# Fitting two helices to a DUF3572 protein

A lone tryptophan sits among the leucines and valines of a largely helical site, with charged residues around its edges. The site belongs to the target, a DUF3572 domain-containing protein from Pseudomonadota, and the sequence shown may be just one domain of it.

Target sequence: MRDRDSNEDAEALALRALVWTLVEPDRAMRLLSVTGLEPHDLRARASDPTVLSAALGFLENHEPDLIACAESLGVKPEALVRAHAKLDQGEFEA

Starting binder, a 74-residue minibinder: QSLSKEELEALRRRRKRREIRRKLRKFLDPAVDFLIDYRPVKRNPEDEEALEEAEEKFEEAREGFFEFLKALRQ

The predicted pose of the binder on its target:
């Protein structure tokens, strides 16, 4: 049973989603506003599960962005939702 | 045989995540610099040249990071 290539690690997927969110300036500013993050938090803590969970939660609460992000990354929107759930619970695959 | 197939795959995933995080930092520095300067309330004509320079660095970093992500899919 080998579906790991199609089922990317939650952290790796969330990092890709964070980059997608940040490449459009108005969307990036909305992320910061909604999450309460500061720009220096992105620089210092982007790999922190708390920051990654916040970014995925932001996308999940705005369905057009969630769908567009999933399309850009080549995954289904459900994959982003699952990654959010794993990071929100503090679960990681080793 | 020193490692199982599952252990080898786990090591590869950890290395891949570490590489992604390292490349992410190269993207984030210029992205954060640009976002700090991209506050519409603070925009005025005198600052436009600095924003253009930051935007160019941001676009270059973005392109590099997306190329890296594309290479990881292969």

All structures here are models, and every rise or fall in binding is a computed prediction that no experiment has checked.

The binder meets the target with two helices. Each variant is compared with the parent, meaning the best design up to that point. Substitutions are always in the binder, and target residues are identified as such.

## The charged edges and the second helix

Variant 1: what does R21L/D29N/R62E do? In the first helix, R21 forms a salt bridge with target E11 and touches target S47, while D29 pairs with target R43. In the second, R62 rests on target V23 and hydrogen-bonds to its backbone.

Prediction: the set diminishes binding, and the parent stays. No reliable bound arrangement emerges. Giving up polar contacts so far apart may be costly, but no single substitution can be blamed.

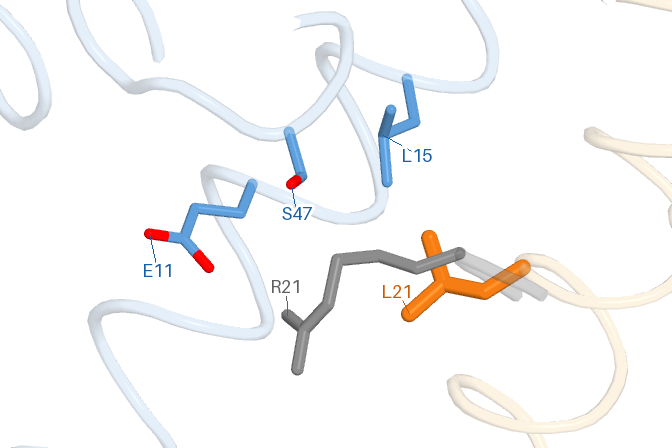
R21L beside target E11, L15 and S47, with the old side chain gray, the new one orange and target residues blue. Dashes in these pictures mark polar contacts in a single prediction; the discussion ignores those that don't recur across predictions.

Variant 2: how does L69I fare? L69, in the second helix, lies against target R16.

Prediction: binding is essentially unchanged, so the parent is kept. I69 also touches target R16, as suits a side chain of similar size and character. Binder R17 loses its salt bridges to target D9 and E11 with no evident cost.

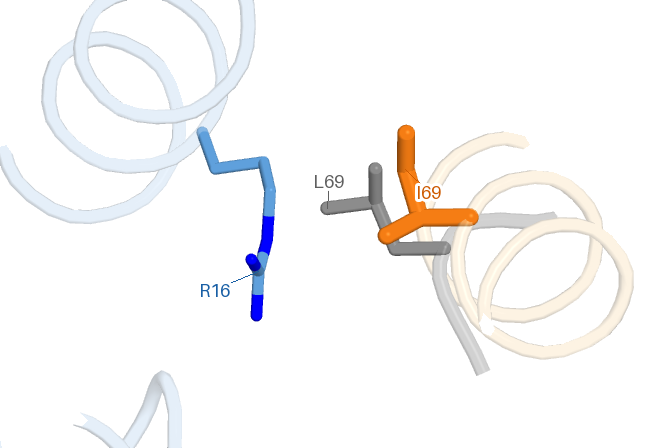
L69I beside target R16.

Variant 3: what about R21L/L69I/L72Y? R21 contacts target E11 and S47, L69 touches target R16, and L72, a turn further along, has no steady partner.

Prediction: this combination boosts binding and becomes the parent. The binder shifts, putting L21 against target L15, I69 against target S72 and L73, and Y72 against target R16. Binder L24 and L28 reach target V19 as F27 leaves it. Added nonpolar packing may explain the gain, though credit cannot be divided: L69I alone made little difference, and R21L also appeared in variant 1.

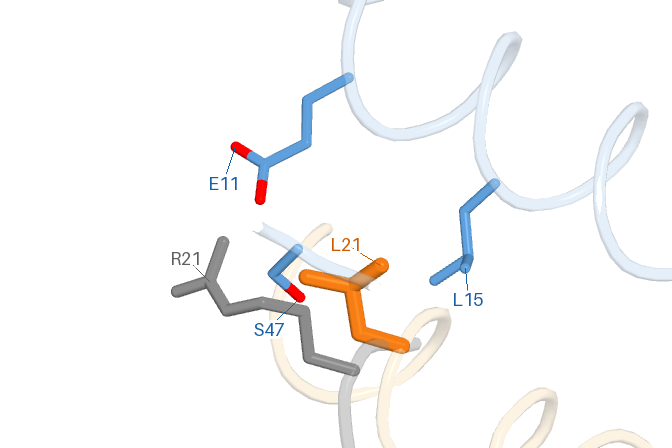
R21L with target E11, L15 and S47.

Variant 4: what follows from R17K/F65L/Y72L/R73A? R17, in the first helix, pairs with target D9. In the second, F65 covers target V19, W20 and V23, Y72 touches target R16, and R73 meets target L73 and G74.

Prediction: binding is greatly diminished, and the parent stands. The model cannot place this binder with confidence. Every replacement is smaller than the original, so the combined loss of contact surface is a plausible cause.

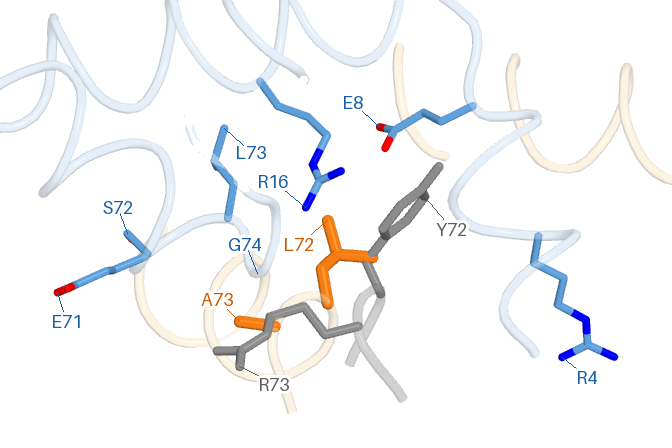
R73A and Y72L near target R16, S72, L73 and G74.

Variant 5: what happens with R62G alone? R62 leans on target V23 from the second helix.

Prediction: binding falls sharply, and the substitution is dropped. No dependable complex is found. Glycine has no side chain to offer target V23 and tends to loosen helices, and either effect could be responsible.

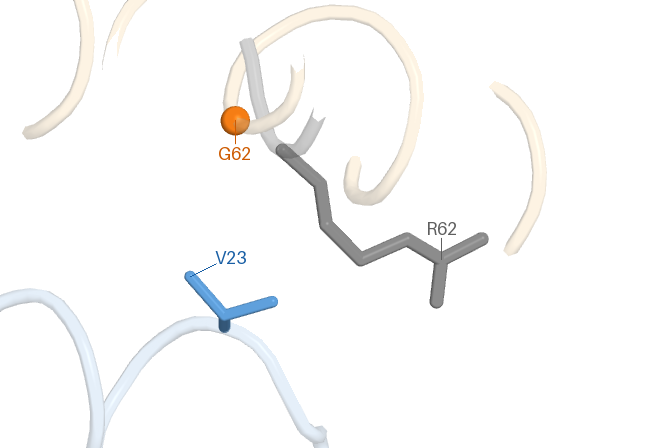
R62G beside target V23.

## The nonpolar middle and its borders

Variant 6: how does L24A/L35I/F65E/F66I compare? In the first helix, L24 touches target L15, R16 and V19, and L35 sits against target A28, M29 and L32. F65 covers target V19, W20 and V23, with F66 sharing the last two.

Prediction: these substitutions diminish binding and are not kept. The binder's position becomes uncertain. Trimming nonpolar side chains while bringing a charge onto a greasy surface probably spoils the fit, although the effects cannot be separated.

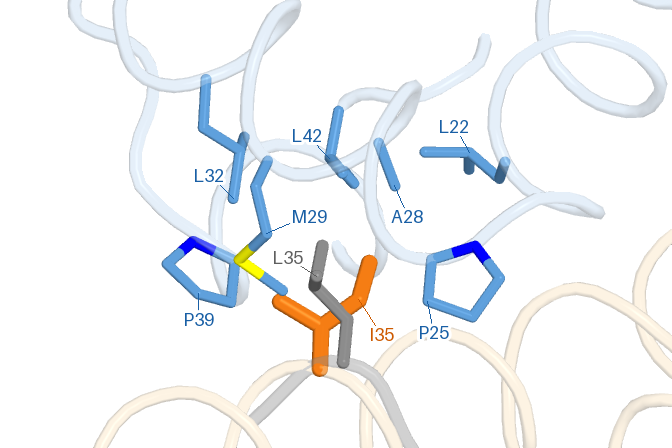
L35I among target L22, P25, A28, M29 and L32.

Variant 7: what does L28V do? L28, in the first helix, touches target V19.

Prediction: binding gets a boost, and this is the new parent. V28 contacts target A46, binder F27 returns to target V19, and binder K42 forms a salt bridge with target D26. The shorter side chain may leave room for its neighbours to settle.

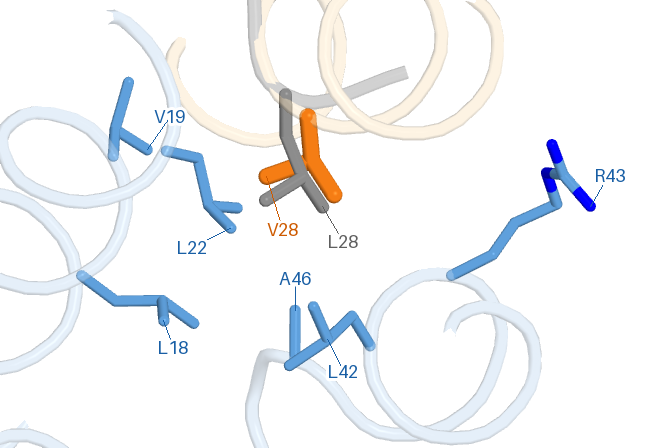
L28V among target L18, V19, L22 and A46.

Variant 8: what is the effect of L35Y? L35 occupies the patch formed by target A28, M29 and L32.

Prediction: a large drop in binding leaves the parent in place. Y35 hydrogen-bonds to the backbone of target L22 and touches target P25 and A28, but leaves target M29 and L32. Binder Y38 and K42 also lose their holds on target P25 and D26. The ring seems too bulky to sit here without disturbing nearby contacts.

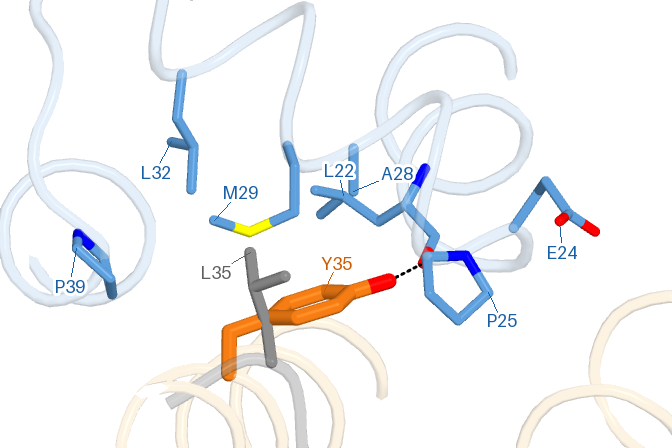
L35Y among target L22, P25, A28, M29 and L32.

Variant 9: what comes of Q1H/K26E/F34Q/I36E? Q1, at the chain's start, and K26, in the first helix, have no steady target contact. Further along that helix, F34 touches target P25 and I36 touches target P39.

Prediction: together they boost binding, and all are carried forward. E36 keeps target P39 and adds a salt bridge to target R43, while H1, E26 and Q34 have no lasting partners. Binder F65 trades target V23 for target R16 and L73. The new charge pair is an appealing explanation, but it is not tested alone.

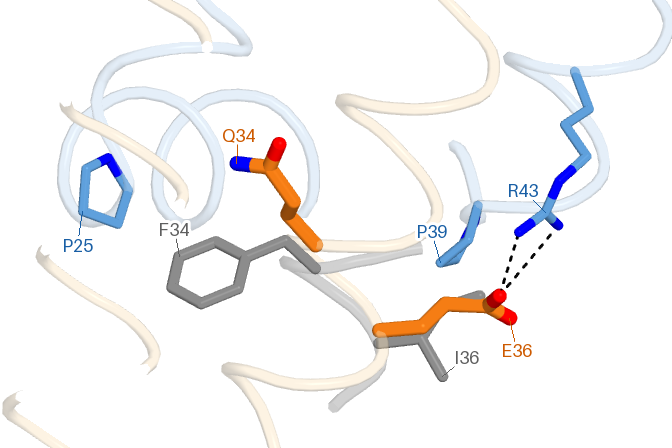
I36E and F34Q near target P25, P39 and R43.

Variant 10: how does A10D fare? A10 lies early in the first helix, with no steady target contact.

Prediction: binding stays about level, and the parent is retained. D10 finds no partner either, probably because it is too far from the target.

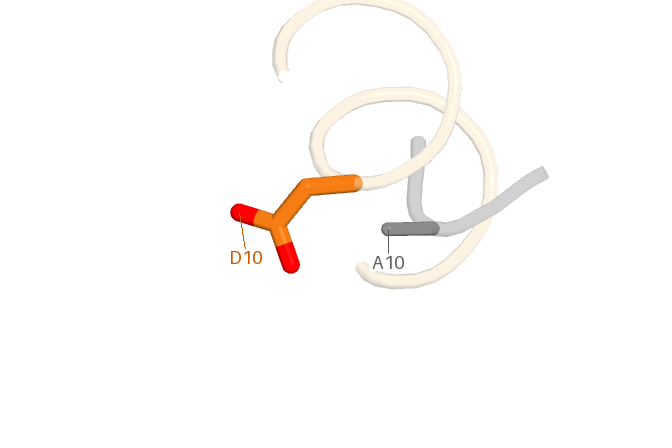
A10D, with no target residue close enough to draw.

Variant 11: what about R15I/A31G/L35Y? All lie in the first helix. R15 has no steady partner, A31 touches target L22, and L35 meets target A28, M29 and L32.

Prediction: the set greatly diminishes binding and is discarded. No trustworthy placement results. L35Y could suffice, given variant 8, and glycine may add to the loss by removing the methyl group against target L22.

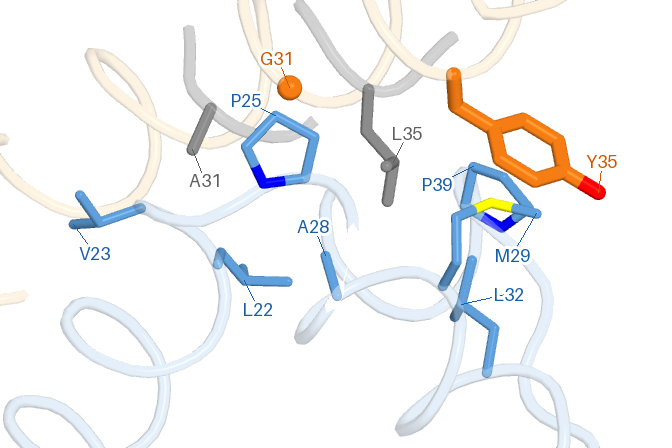
L35Y and A31G near target L22, A28, M29 and L32.

Variant 12: what does L24M/F27H/D29E/D33R do? Along the first helix, L24 touches target L15 and R16, F27 touches target V19, D29 lies against target R43, and D33 forms a salt bridge with that arginine.

Prediction: binding is diminished, so the parent continues. M24 adds target A12, H27 still reaches target V19, and E29 pairs with target R43. However, R33 puts a positive charge beside that same arginine. This repulsion, perhaps with the more polar ring at 27, may outweigh the additions.

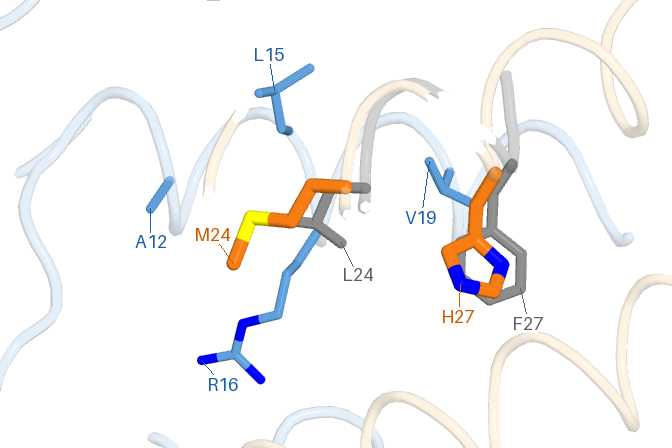
L24M and F27H near target A12, L15, R16 and V19.

## Both helices and their outer faces

Variant 13: what happens with R12E/P40Q/F66E? R12 and P40, in the first helix, have no steady target contacts. F66, in the second, touches target W20.

Prediction: the trio boosts binding and takes over as parent. None of the new side chains holds the target steadily, but binder R39 gains target L32 and binder F58 gains target E24. Replacing proline may steady the helix, though the contacts do not reveal which substitution helps.

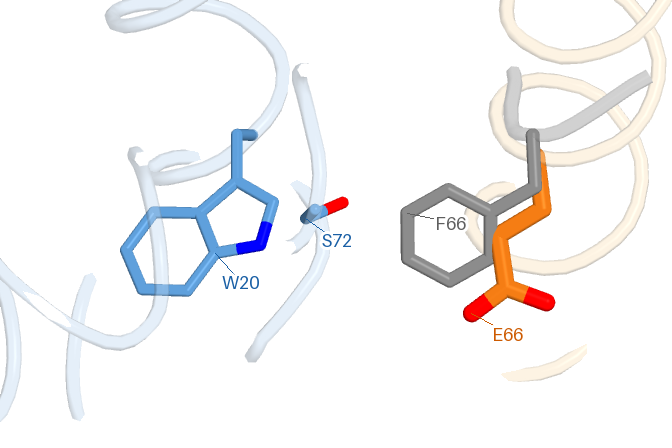
F66E near target W20 and S72.

Variant 14: how does R13E/F27A/L35Y compare? In the first helix, R13 now has no steady partner, F27 touches target V19, and L35 rests on target A28, M29 and L32.

Prediction: binding is much diminished, and the parent remains. E13 makes no lasting contact and A27 still touches target V19. Y35 keeps the leucine's partners and adds target P39, but binder R39 loses target M29, L32 and E38. Tyrosine again appears to disturb its neighbours, and removing the ring at 27 may contribute.

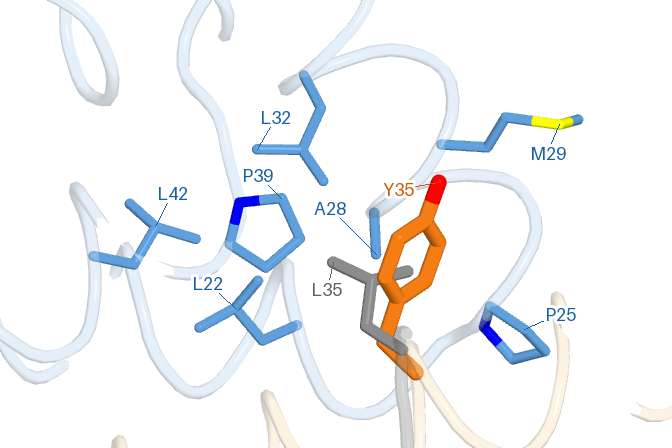
L35Y among target A28, M29, L32 and P39.

Variant 15: what follows from R25L/D29N/L35Q/R62A? In the first helix, R25 hydrogen-bonds to the backbone of target R43, D29 only grazes that residue, and L35 contacts target A28, M29 and L32. R62, in the second, touches target V23.

Prediction: these changes diminish binding and are left behind. L25 meets target L15, N29 lies against target R43, and A62 keeps target V23. Q35 retains target A28 and M29 but misses target L32. The lost hydrogen bond and a polar group on a nonpolar patch are both plausible costs.

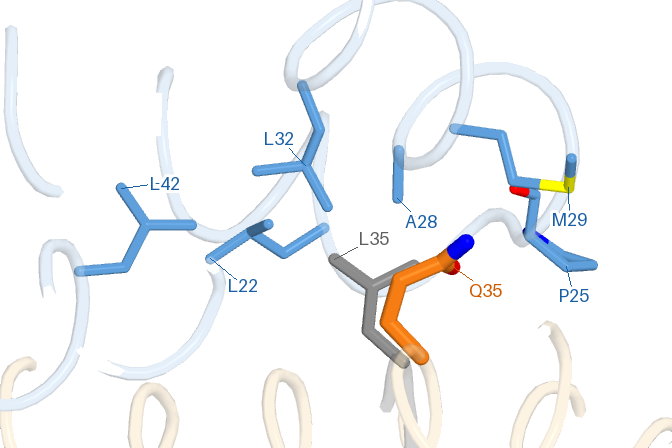
L35Q among target A28, M29 and L32.

Variant 16: what is the effect of P30A? P30 lies within the first helix and has no steady target contact.

Prediction: alanine boosts binding, giving a new parent. A30 has no partner either, but binder V28 gains target L18. Proline interrupts a helix's backbone hydrogen bonds, so the benefit probably comes from a more regular helix.

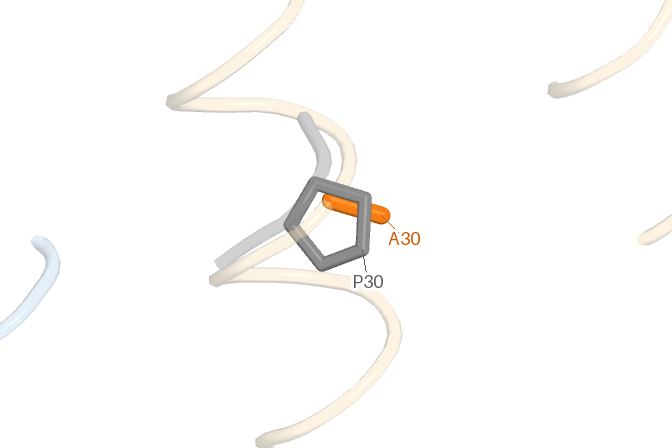
P30A, with no target residue near enough to show.

Variant 17: what comes of R13Y/L24K/F58L/F65L? In the first helix, R13 has no steady partner and L24 touches target L15 and R16. In the second, F58 covers target V23, E24 and P25, and F65 spans target R16, V19, W20 and L73.

Prediction: binding drops steeply, and the parent holds. Y13 finds no partner, and K24 adds target A12 but brings its positive charge near target R16. L58 keeps only target P25, L65 keeps only target V19 and W20, and binder R62 loses its hydrogen bond to target V23. Repulsion and reduced coverage likely both matter.

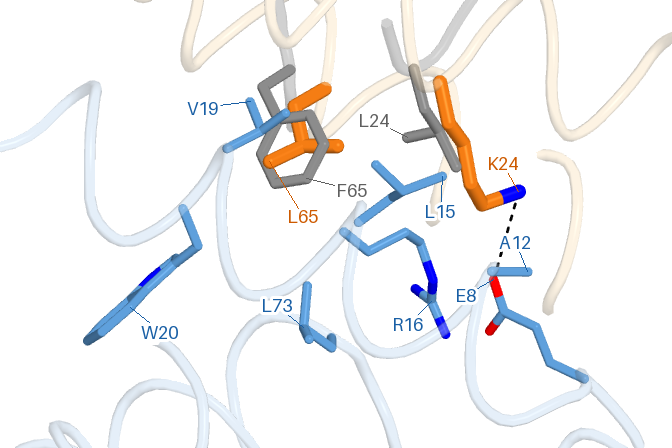
L24K and F65L near target L15, R16, V19, W20 and L73.

## The whole interface

The best design is variant 16, which has a confidently modelled interface and is predicted to bind far better than the start. It carries Q1H/R12E/R21L/K26E/L28V/P30A/F34Q/I36E/P40Q/F66E/L69I/L72Y.

Final binder: HSLSKEELEALERRRKRREILRKLREFVDAAVDQLEDYRQVKRNPEDEEALEEAEEKFEEAREGFEEFIKAYRQ

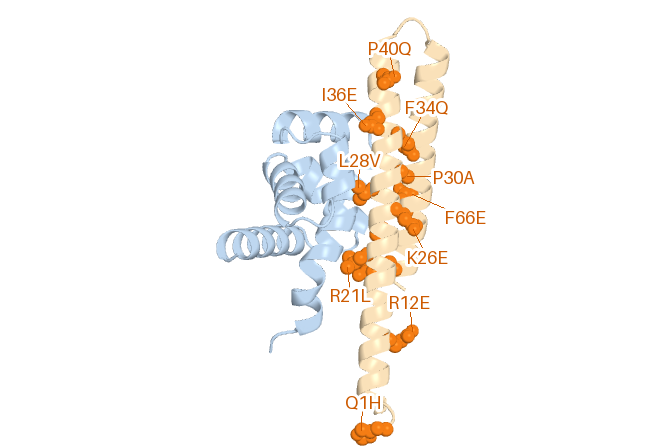
The final complex, with the target pale blue, the binder pale orange and side chains that differ from the start as orange spheres.

The predictions favor a fitted nonpolar strip on the first helix. The clearest preferences, from single substitutions, are leucine over tyrosine at 35, against target A28, M29 and L32, and valine over leucine at 28, near target L18. Binder L21, L24, F27, A31 and V32 complete the strip, covering target A12, L15, V19, L22 and L42.

On the second helix, they favor broad aromatic side chains: F58 over target V23 to P25, F65 across target V19 and W20, and Y72 beside I69 against target R16. The evidence for these rings comes from combined substitutions. R62 holds target V23, while the ring at 66 appears dispensable.

At the edges, they favor complementary charges, with binder D33 and E36 facing target R43 and binder R17 facing target D9. They argue against tyrosine at 35, glycine at 62 and proline at 30 and, less directly, against smaller side chains at 58 and 65 or positive charges beside target R16 and R43.